The target is a type-4 uracil-DNA glycosylase from Nitrososphaerota, or possibly one domain of it. Enzymes of this family begin DNA repair by excising uracil.

Target sequence: MRNKGYNNLTQLKNDIQKCKKCELYKSRKKAVPGNGPKNANVILIGEAPGAEEDTKGKPFCGRGGKLLDKVLINNNLFRKKIYVTNIVKCRPPNNRKPKKEEIQSCSEYLQNEIRLINPELITLLGRTAVENIHKKLPISKNHGKISYNSKRKFLITYHPAAILRNPKLSKTFSNDLKKIKSYIGSNKKK

The site is largely helical, with lysines and arginines interspersed among hydrophobic side chains. The binder, an 87-residue minibinder, meets it mainly through β-strands and loops.

Starting binder sequence: MKELTITANGETLTLKSPFNIYPLDDEGTQELVHIKISDLSKEELAFFKKEAKESEKNLFKPPNVFIMVYDDDDDDDPGMVMVFIKR

In silico complex, binder last:
Amino acid sequence: MRNKGYNNLTQLKNDIQKCKKCELYKSRKKAVPGNGPKNANVILIGEAPGAEEDTKGKPFCGRGGKLLDKVLINNNLFRKKIYVTNIVKCRPPNNRKPKKEEIQSCSEYLQNEIRLINPELITLLGRTAVENIHKKLPISKNHGKISYNSKRKFLITYHPAAILRNPKLSKTFSNDLKKIKSYIGSNKKK
Amino acid sequence: MKELTITANGETLTLKSPFNIYPLDDEGTQELVHIKISDLSKEELAFFKKEAKESEKNLFKPPNVFIMVYDDDDDDDPGMVMVFIKR
């Protein structure tokens, strides 16, 4: 039984891809590890893989991911410099929110992604990410602020899917993401 | 009835169907046009679907007018078109 941590992201991704620790493996097509440079200063954390991510095995490649990319590019920010991942690595059936048990079973992988990458900033996209990584905070009142716990700096903003449903939030989302620019300089050498 | 002329990838549409415009920045140089697919004519939707395919090819070197179509097949939500405009 694995009980410590992972030595590198390759080992972690291999275990994610074969994982059966919760019920989500029964309905997924592919597990979806995080993606990006191992020396990234910024991690973006979403909720769960959607249909396109499930098919391709890549995070943030569906409609929400394409919106995220467009907003990043509009701010001269490029995904290739950022590590992106989700609270759970497997698609919930019918895109439902992941259950508490599923999040808990999957949490070791996210903890190791954060530990191995050791980012300067963690950006939390949407309520599921915020509530499970930071604390229960309303995004409408807490977005766009850099906050700190004992170990990490955090930025909270909406999930891209929320922008698709409510485009009046688009400027807010864009302005929030712009704030990661000062954390994306030279990534740390590995 | 308000109209909006959209030129994307060398092709032009005069949008006569309803739309909303949202700012994307404080400086007023970037905007989002949001359009419900249910409000579009067949011709307008065909234009957006065609030009969205071209926009996607250039996501990492995007033109000043970038079109995305979010088309839901299976429910009461017919989807939307998002047009990103950089001035």

All structures and effects described here come from computation, and none has been measured experimentally. Each mutant is made from and compared with the parent, meaning the best design up to that point.

## Mutant 1: Phe60→Trp/Phe66→Arg

Against the parent, the Phe60→Trp/Phe66→Arg mutant is predicted to bind far more weakly. In the parent, loop residue Phe60 rests on target Ile73, and Phe66 on strand 5 lies against target Lys70. The mutant cannot be placed reliably on the target. An arginine beside Lys70 could be repelled and a tryptophan could be too bulky, but their effects cannot be separated.

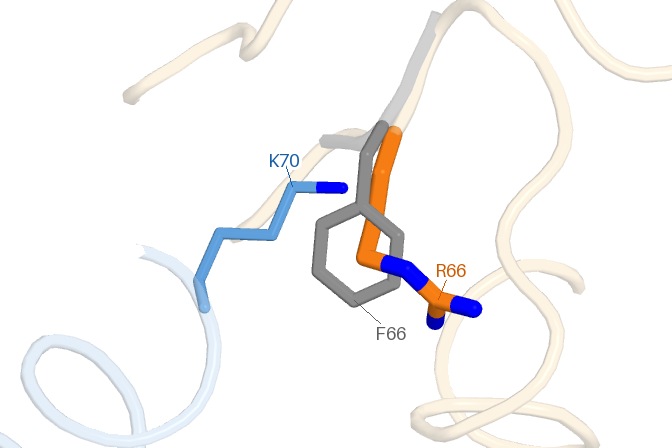
Phe66→Arg beside target Lys70, with the old side chain in gray, the new one in orange and the target residue in blue. Only one of the repeated predictions is pictured each time, with dashes for its possible hydrogen bonds; only those that persist from model to model count as bonds in the text.

## Mutant 2: Tyr22→Trp

Modelling of Tyr22→Trp indicates essentially unaltered binding. At this strand 3 position, either ring lies against target Pro167 and Lys168. The larger indole apparently adds nothing useful, and Tyr22 stays.

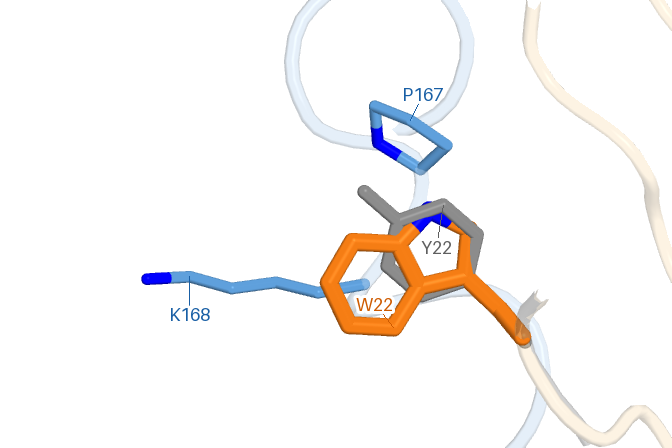
Tyr22→Trp with target Pro167 and Lys168.

## Mutant 3: Asp26→Glu/Gln30→Leu

Between Asp26→Glu/Gln30→Leu and the parent, the predicted advantage lies heavily with the parent. There, loop residue Asp26 forms a salt bridge with target Lys171, and Gln30 on strand 4 hydrogen-bonds to target Asn74. No dependable binding mode emerges for the mutant. Glutamate lengthens the reach of the charge and leucine lacks a hydrogen-bonding side chain, so either edit could contribute.

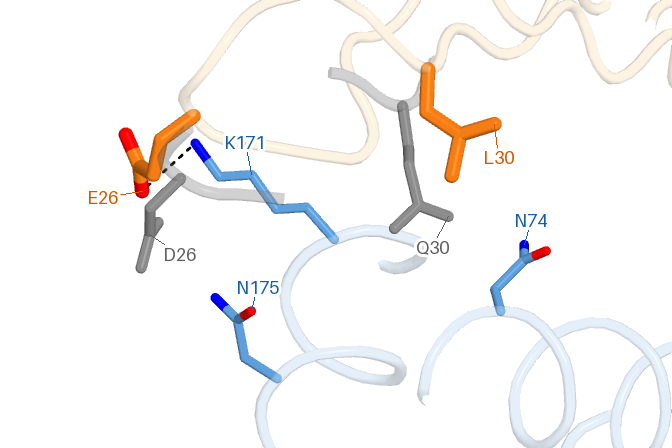
Asp26→Glu/Gln30→Leu with target Asn74, Lys171 and Asn175.

## Mutant 4: Pro23→Leu

The Pro23→Leu form of the binder is expected to grip the target less tightly. Pro23, on strand 3, sits against target Lys171, whereas the mutant's position on the target is uncertain. Proline restricts the backbone and may hold this stretch in a shape that suits the site.

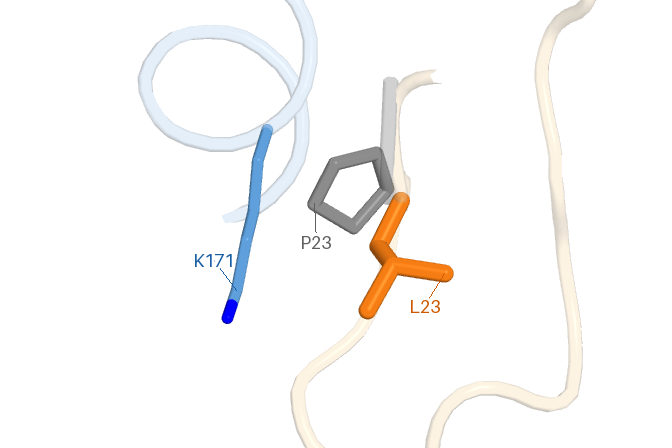
Pro23→Leu beside target Lys171.

## Mutant 5: Tyr70→Gln

According to the model, Tyr70→Gln likely diminishes binding. Tyr70 on strand 5 touches both Arg63 and Leu164 of the target, while glutamine keeps only the Arg63 contact. A broad aromatic ring seems better able to span the two.

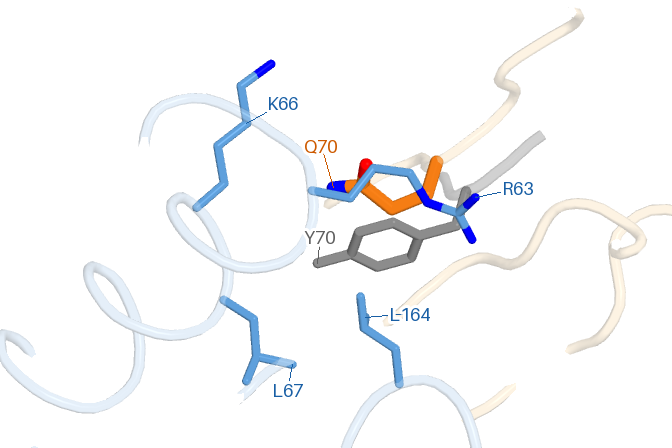
Tyr70→Gln with target Arg63, Lys66, Leu67 and Leu164.

## Mutant 6: Leu32→Gln

Relative to the parent, the Leu32→Gln mutant is computed to bind more weakly. Leu32 on strand 4 only grazes target Pro167 and Ser170, and glutamine forms a hydrogen bond to that serine. The bond may not repay the cost of stripping water from the amide.

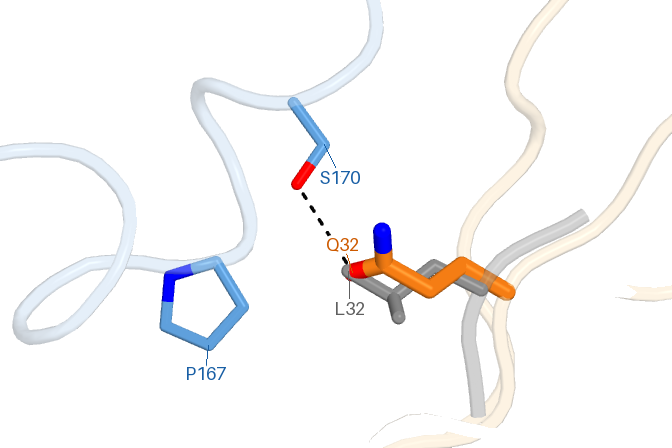
Leu32→Gln with target Pro167 and Ser170.

## Mutant 7: Phe60→Met

For Phe60→Met, the model reports little change in binding. The binder's ring packs against target Ile73, while methionine just brushes target Ile73 and Phe78. A flexible hydrophobic side chain appears to be tolerated in this loop, but the edit is not kept.

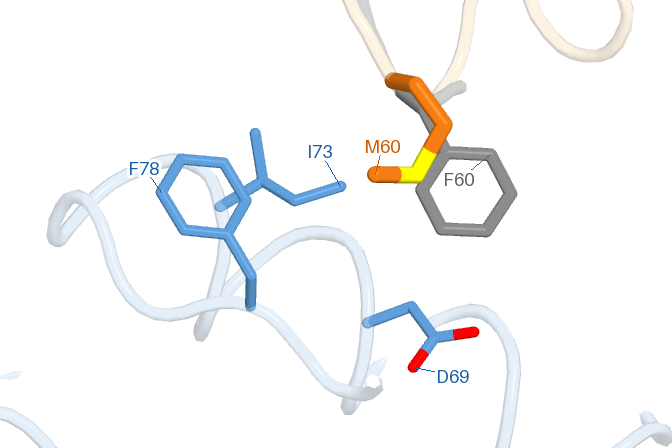
Phe60→Met with target Asp69, Ile73 and Phe78.

## Mutant 8: Leu32→Val

Leu32→Val against the parent is roughly a tie in predicted binding. Valine keeps the marginal contact with target Ser170 and loses that with Pro167, while binder Asp72 gains packing against target Arg63. Together with the glutamine result, this suggests that nonpolar character matters more than size here. Leu32 stays.

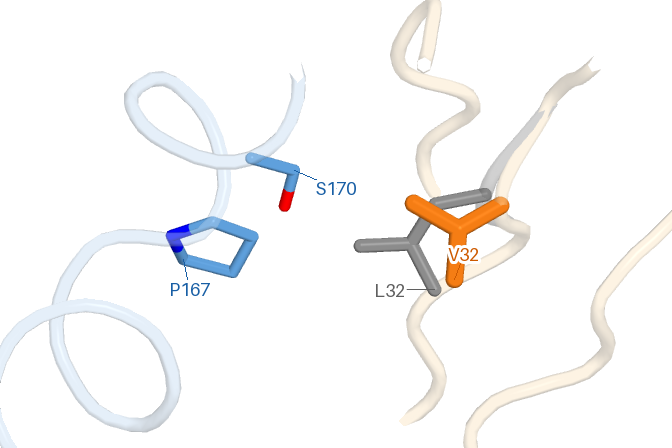
Leu32→Val with target Pro167 and Ser170.

## Mutant 9: Gln30→Phe

The Gln30→Phe binder is predicted to hold the target about as tightly as the parent. Phenylalanine still lies against target Asn74 but gives up the hydrogen bond, and binder Met80 loses its contact with target Leu164. The hydrogen bond thus seems dispensable, at least when a ring supplies the packing. The edit is not carried forward.

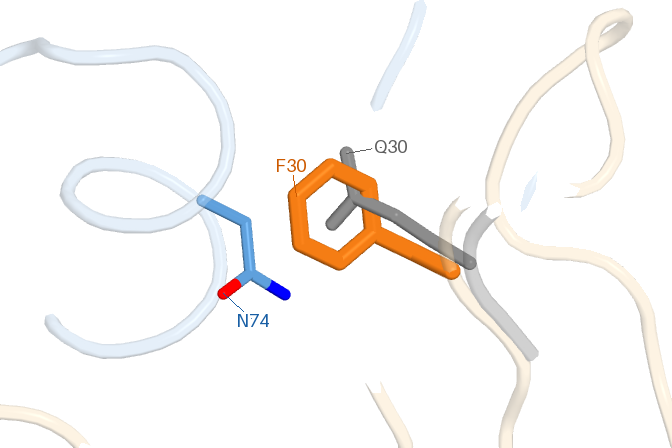
Gln30→Phe beside target Asn74.

## Mutant 10: Phe60→Tyr

The calculations suggest that Phe60→Tyr enhances binding. Tyrosine rests on target Ile73 just as phenylalanine does, so the contacts do not explain the gain. One possibility is that the hydroxyl suits a partly exposed loop position while the ring preserves the packing. This mutant becomes the parent.

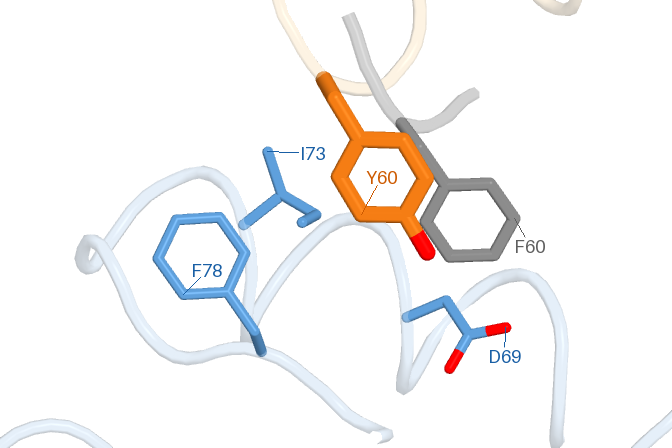
Phe60→Tyr with target Asp69, Ile73 and Phe78.

## Mutant 11: Pro23→Glu

Compared with the new parent, the Pro23→Glu mutant is predicted to bind more weakly. Packing against target Lys171 gives way to a salt bridge with it. Binder Glu56 also recovers a salt bridge to target Lys66, present in the starting design but absent from the parent. Since both leucine and glutamate fare worse at position 23, proline's shape or rigidity probably matters more than charge pairing.

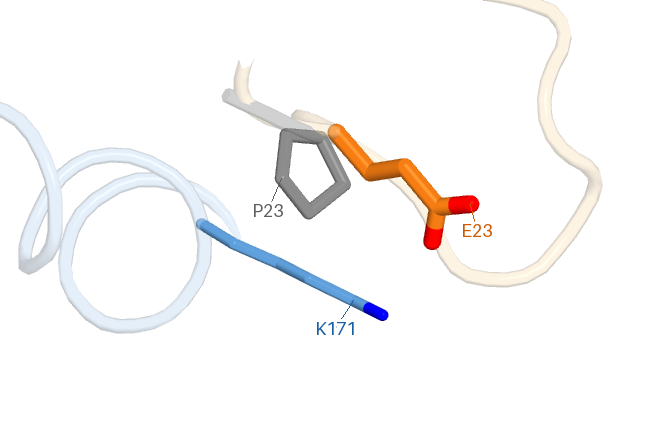
Pro23→Glu beside target Lys171.

## Mutant 12: Met80→Gln

Modelling of Met80→Gln gives improved binding to the target. Met80 on strand 6 makes a nonpolar contact with target Leu164, whereas glutamine hydrogen-bonds to that residue's backbone. Elsewhere, binder Tyr70 gains a hydrogen bond to the backbone of target Arg63, and binder Glu56 pairs with target Lys66. The amide plausibly satisfies a backbone group that methionine cannot, although the other new contacts may contribute. Gln80 joins Tyr60 in the parent.

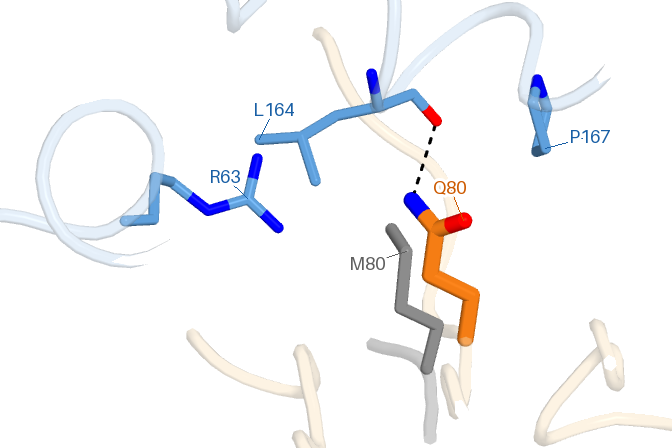
Met80→Gln with target Arg63, Leu164 and Pro167.

## Mutant 13: Gly79→Pro

Gly79→Pro and the parent come out about even in computed binding. Neither residue at this loop position makes a lasting contact with the target, although binder Gln30 gains a hydrogen bond to the backbone of target Asn74. Stiffening the loop here seems to bring no benefit, and Gly79 stays.

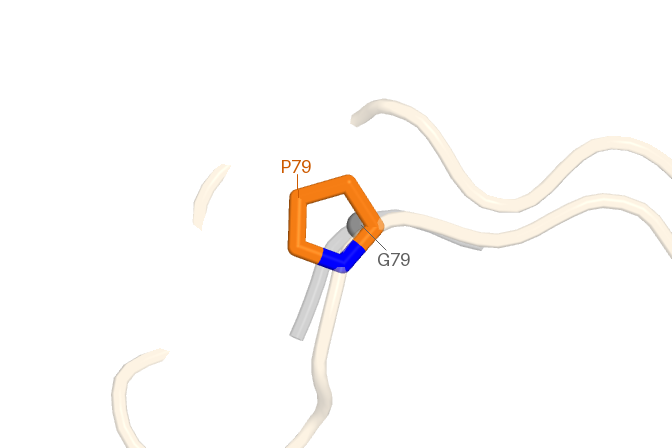
Gly79→Pro, with no target residue near enough to be drawn.

## Mutant 14: Tyr22→Asp/Phe84→Tyr

The Tyr22→Asp/Phe84→Tyr form is expected to grip the target far less tightly. Asp22 trades ring packing on target Pro167 and Lys168 for a salt bridge to Lys168, while Tyr84 on strand 6 lies against target Lys70 as phenylalanine does.

Other contacts shift as well. Binder Pro23 leaves target Lys171, binder Tyr70 loses its hydrogen bond to target Arg63, and binder Asp77 moves its salt bridge from target Arg63 to Arg165. Binder Glu56 and Gln80 gain packing on target Lys66 and Pro167, respectively. Loss of the ring at position 22 is a plausible cause, given that tryptophan is tolerated there, but neither edit is tested alone.

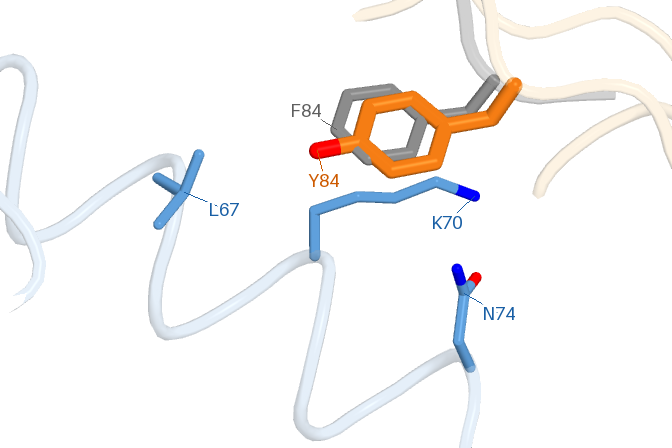
Phe84→Tyr with target Leu67, Lys70 and Asn74.

## Mutant 15: His34→Phe

By the model's estimate, His34→Phe likely weakens binding. Either ring at this strand 4 position sits against target Pro167. In the mutant, however, binder Met82 loses its own contact with that proline, and binder Tyr70 loses its hydrogen bond to the backbone of target Arg63. The larger, nonpolar ring may alter how the sheet is seated.

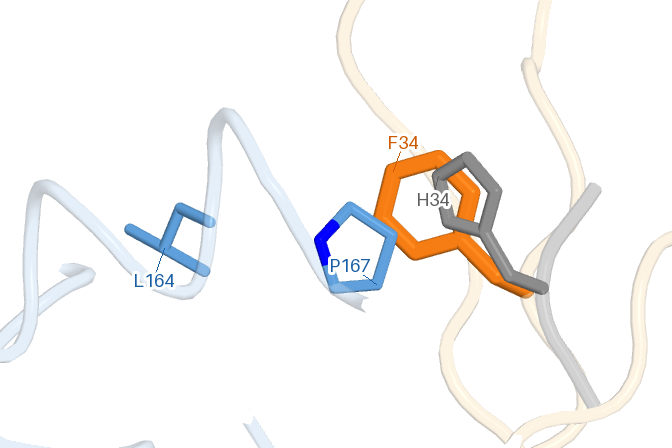
His34→Phe with target Leu164 and Pro167.

## Mutant 16: Asp71→Glu/Asp76→Gly

Set against the parent, the Asp71→Glu/Asp76→Gly mutant is predicted to bind more tightly. Both positions lie in the binder's acidic loop. Asp71 has no persistent target contact, whereas Glu71 makes a backbone hydrogen bond to target Arg63. Asp76 skims target Arg165, and glycine gives up that contact.

Binder Asp73 now lies against target Arg63, and binder Asp75 and Tyr70 hydrogen-bond to target Asn95 and the backbone of target Leu67, respectively. The salt bridge from binder Glu56 to target Lys66 is lost. The loop may be settling into a better fit, though neither edit can be credited alone. Both are kept.

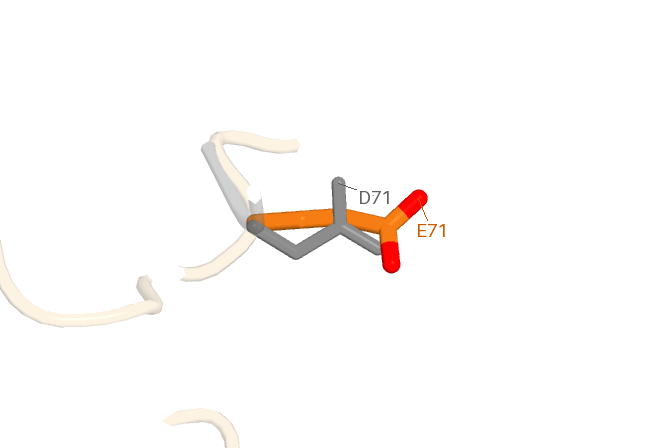
Asp71→Glu, with no target residue near enough to be drawn.

## Final design

The best design overall is mutant 16, which carries Phe60→Tyr/Asp71→Glu/Asp76→Gly/Met80→Gln. It is predicted to bind far better than the starting design, and its interface is modelled with confidence.

Final binder sequence: MKELTITANGETLTLKSPFNIYPLDDEGTQELVHIKISDLSKEELAFFKKEAKESEKNLYKPPNVFIMVYEDDDDGDPGQVMVFIKR

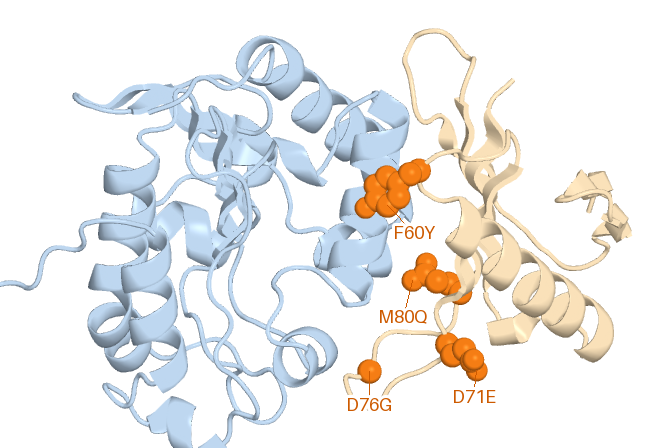
The final complex, with the target in pale blue, the binder in pale orange and the side chains that differ from the start as orange spheres.

## What the target asks of a binder

The predictions favor a sheet that lays rings and nonpolar side chains across the target's helices. Binder Tyr22, His34 and Met82 gather at target Pro167, with tryptophan serving about as well at 22. Binder Pro23 meets target Lys171, and binder Tyr70 spans target Arg63 and Leu164. Against target Ile73, tyrosine is preferred to phenylalanine or methionine at binder position 60. Binder Phe66, Met68 and Phe84 cover target Lys70, although their individual contributions are untested.

Among polar features, the predictions favor glutamine at binder position 80, bonded to the backbone of target Leu164, and an acidic loop carrying Glu71 and Gly76 together that reaches target Arg63 and Asn95. Binder Asp26 keeps its salt bridge to target Lys171. Binder position 30 accepts glutamine or phenylalanine, and position 32 leucine or valine.

The predictions disfavor replacing binder Pro23, placing glutamine at 32 or 70, or placing phenylalanine at 34. They strongly disfavor the pairs Phe60→Trp/Phe66→Arg, Asp26→Glu/Gln30→Leu and Tyr22→Asp/Phe84→Tyr. Although the site is rich in lysine, both mutants that exchange a ring's packing for a salt bridge to a target lysine are predicted to bind more weakly.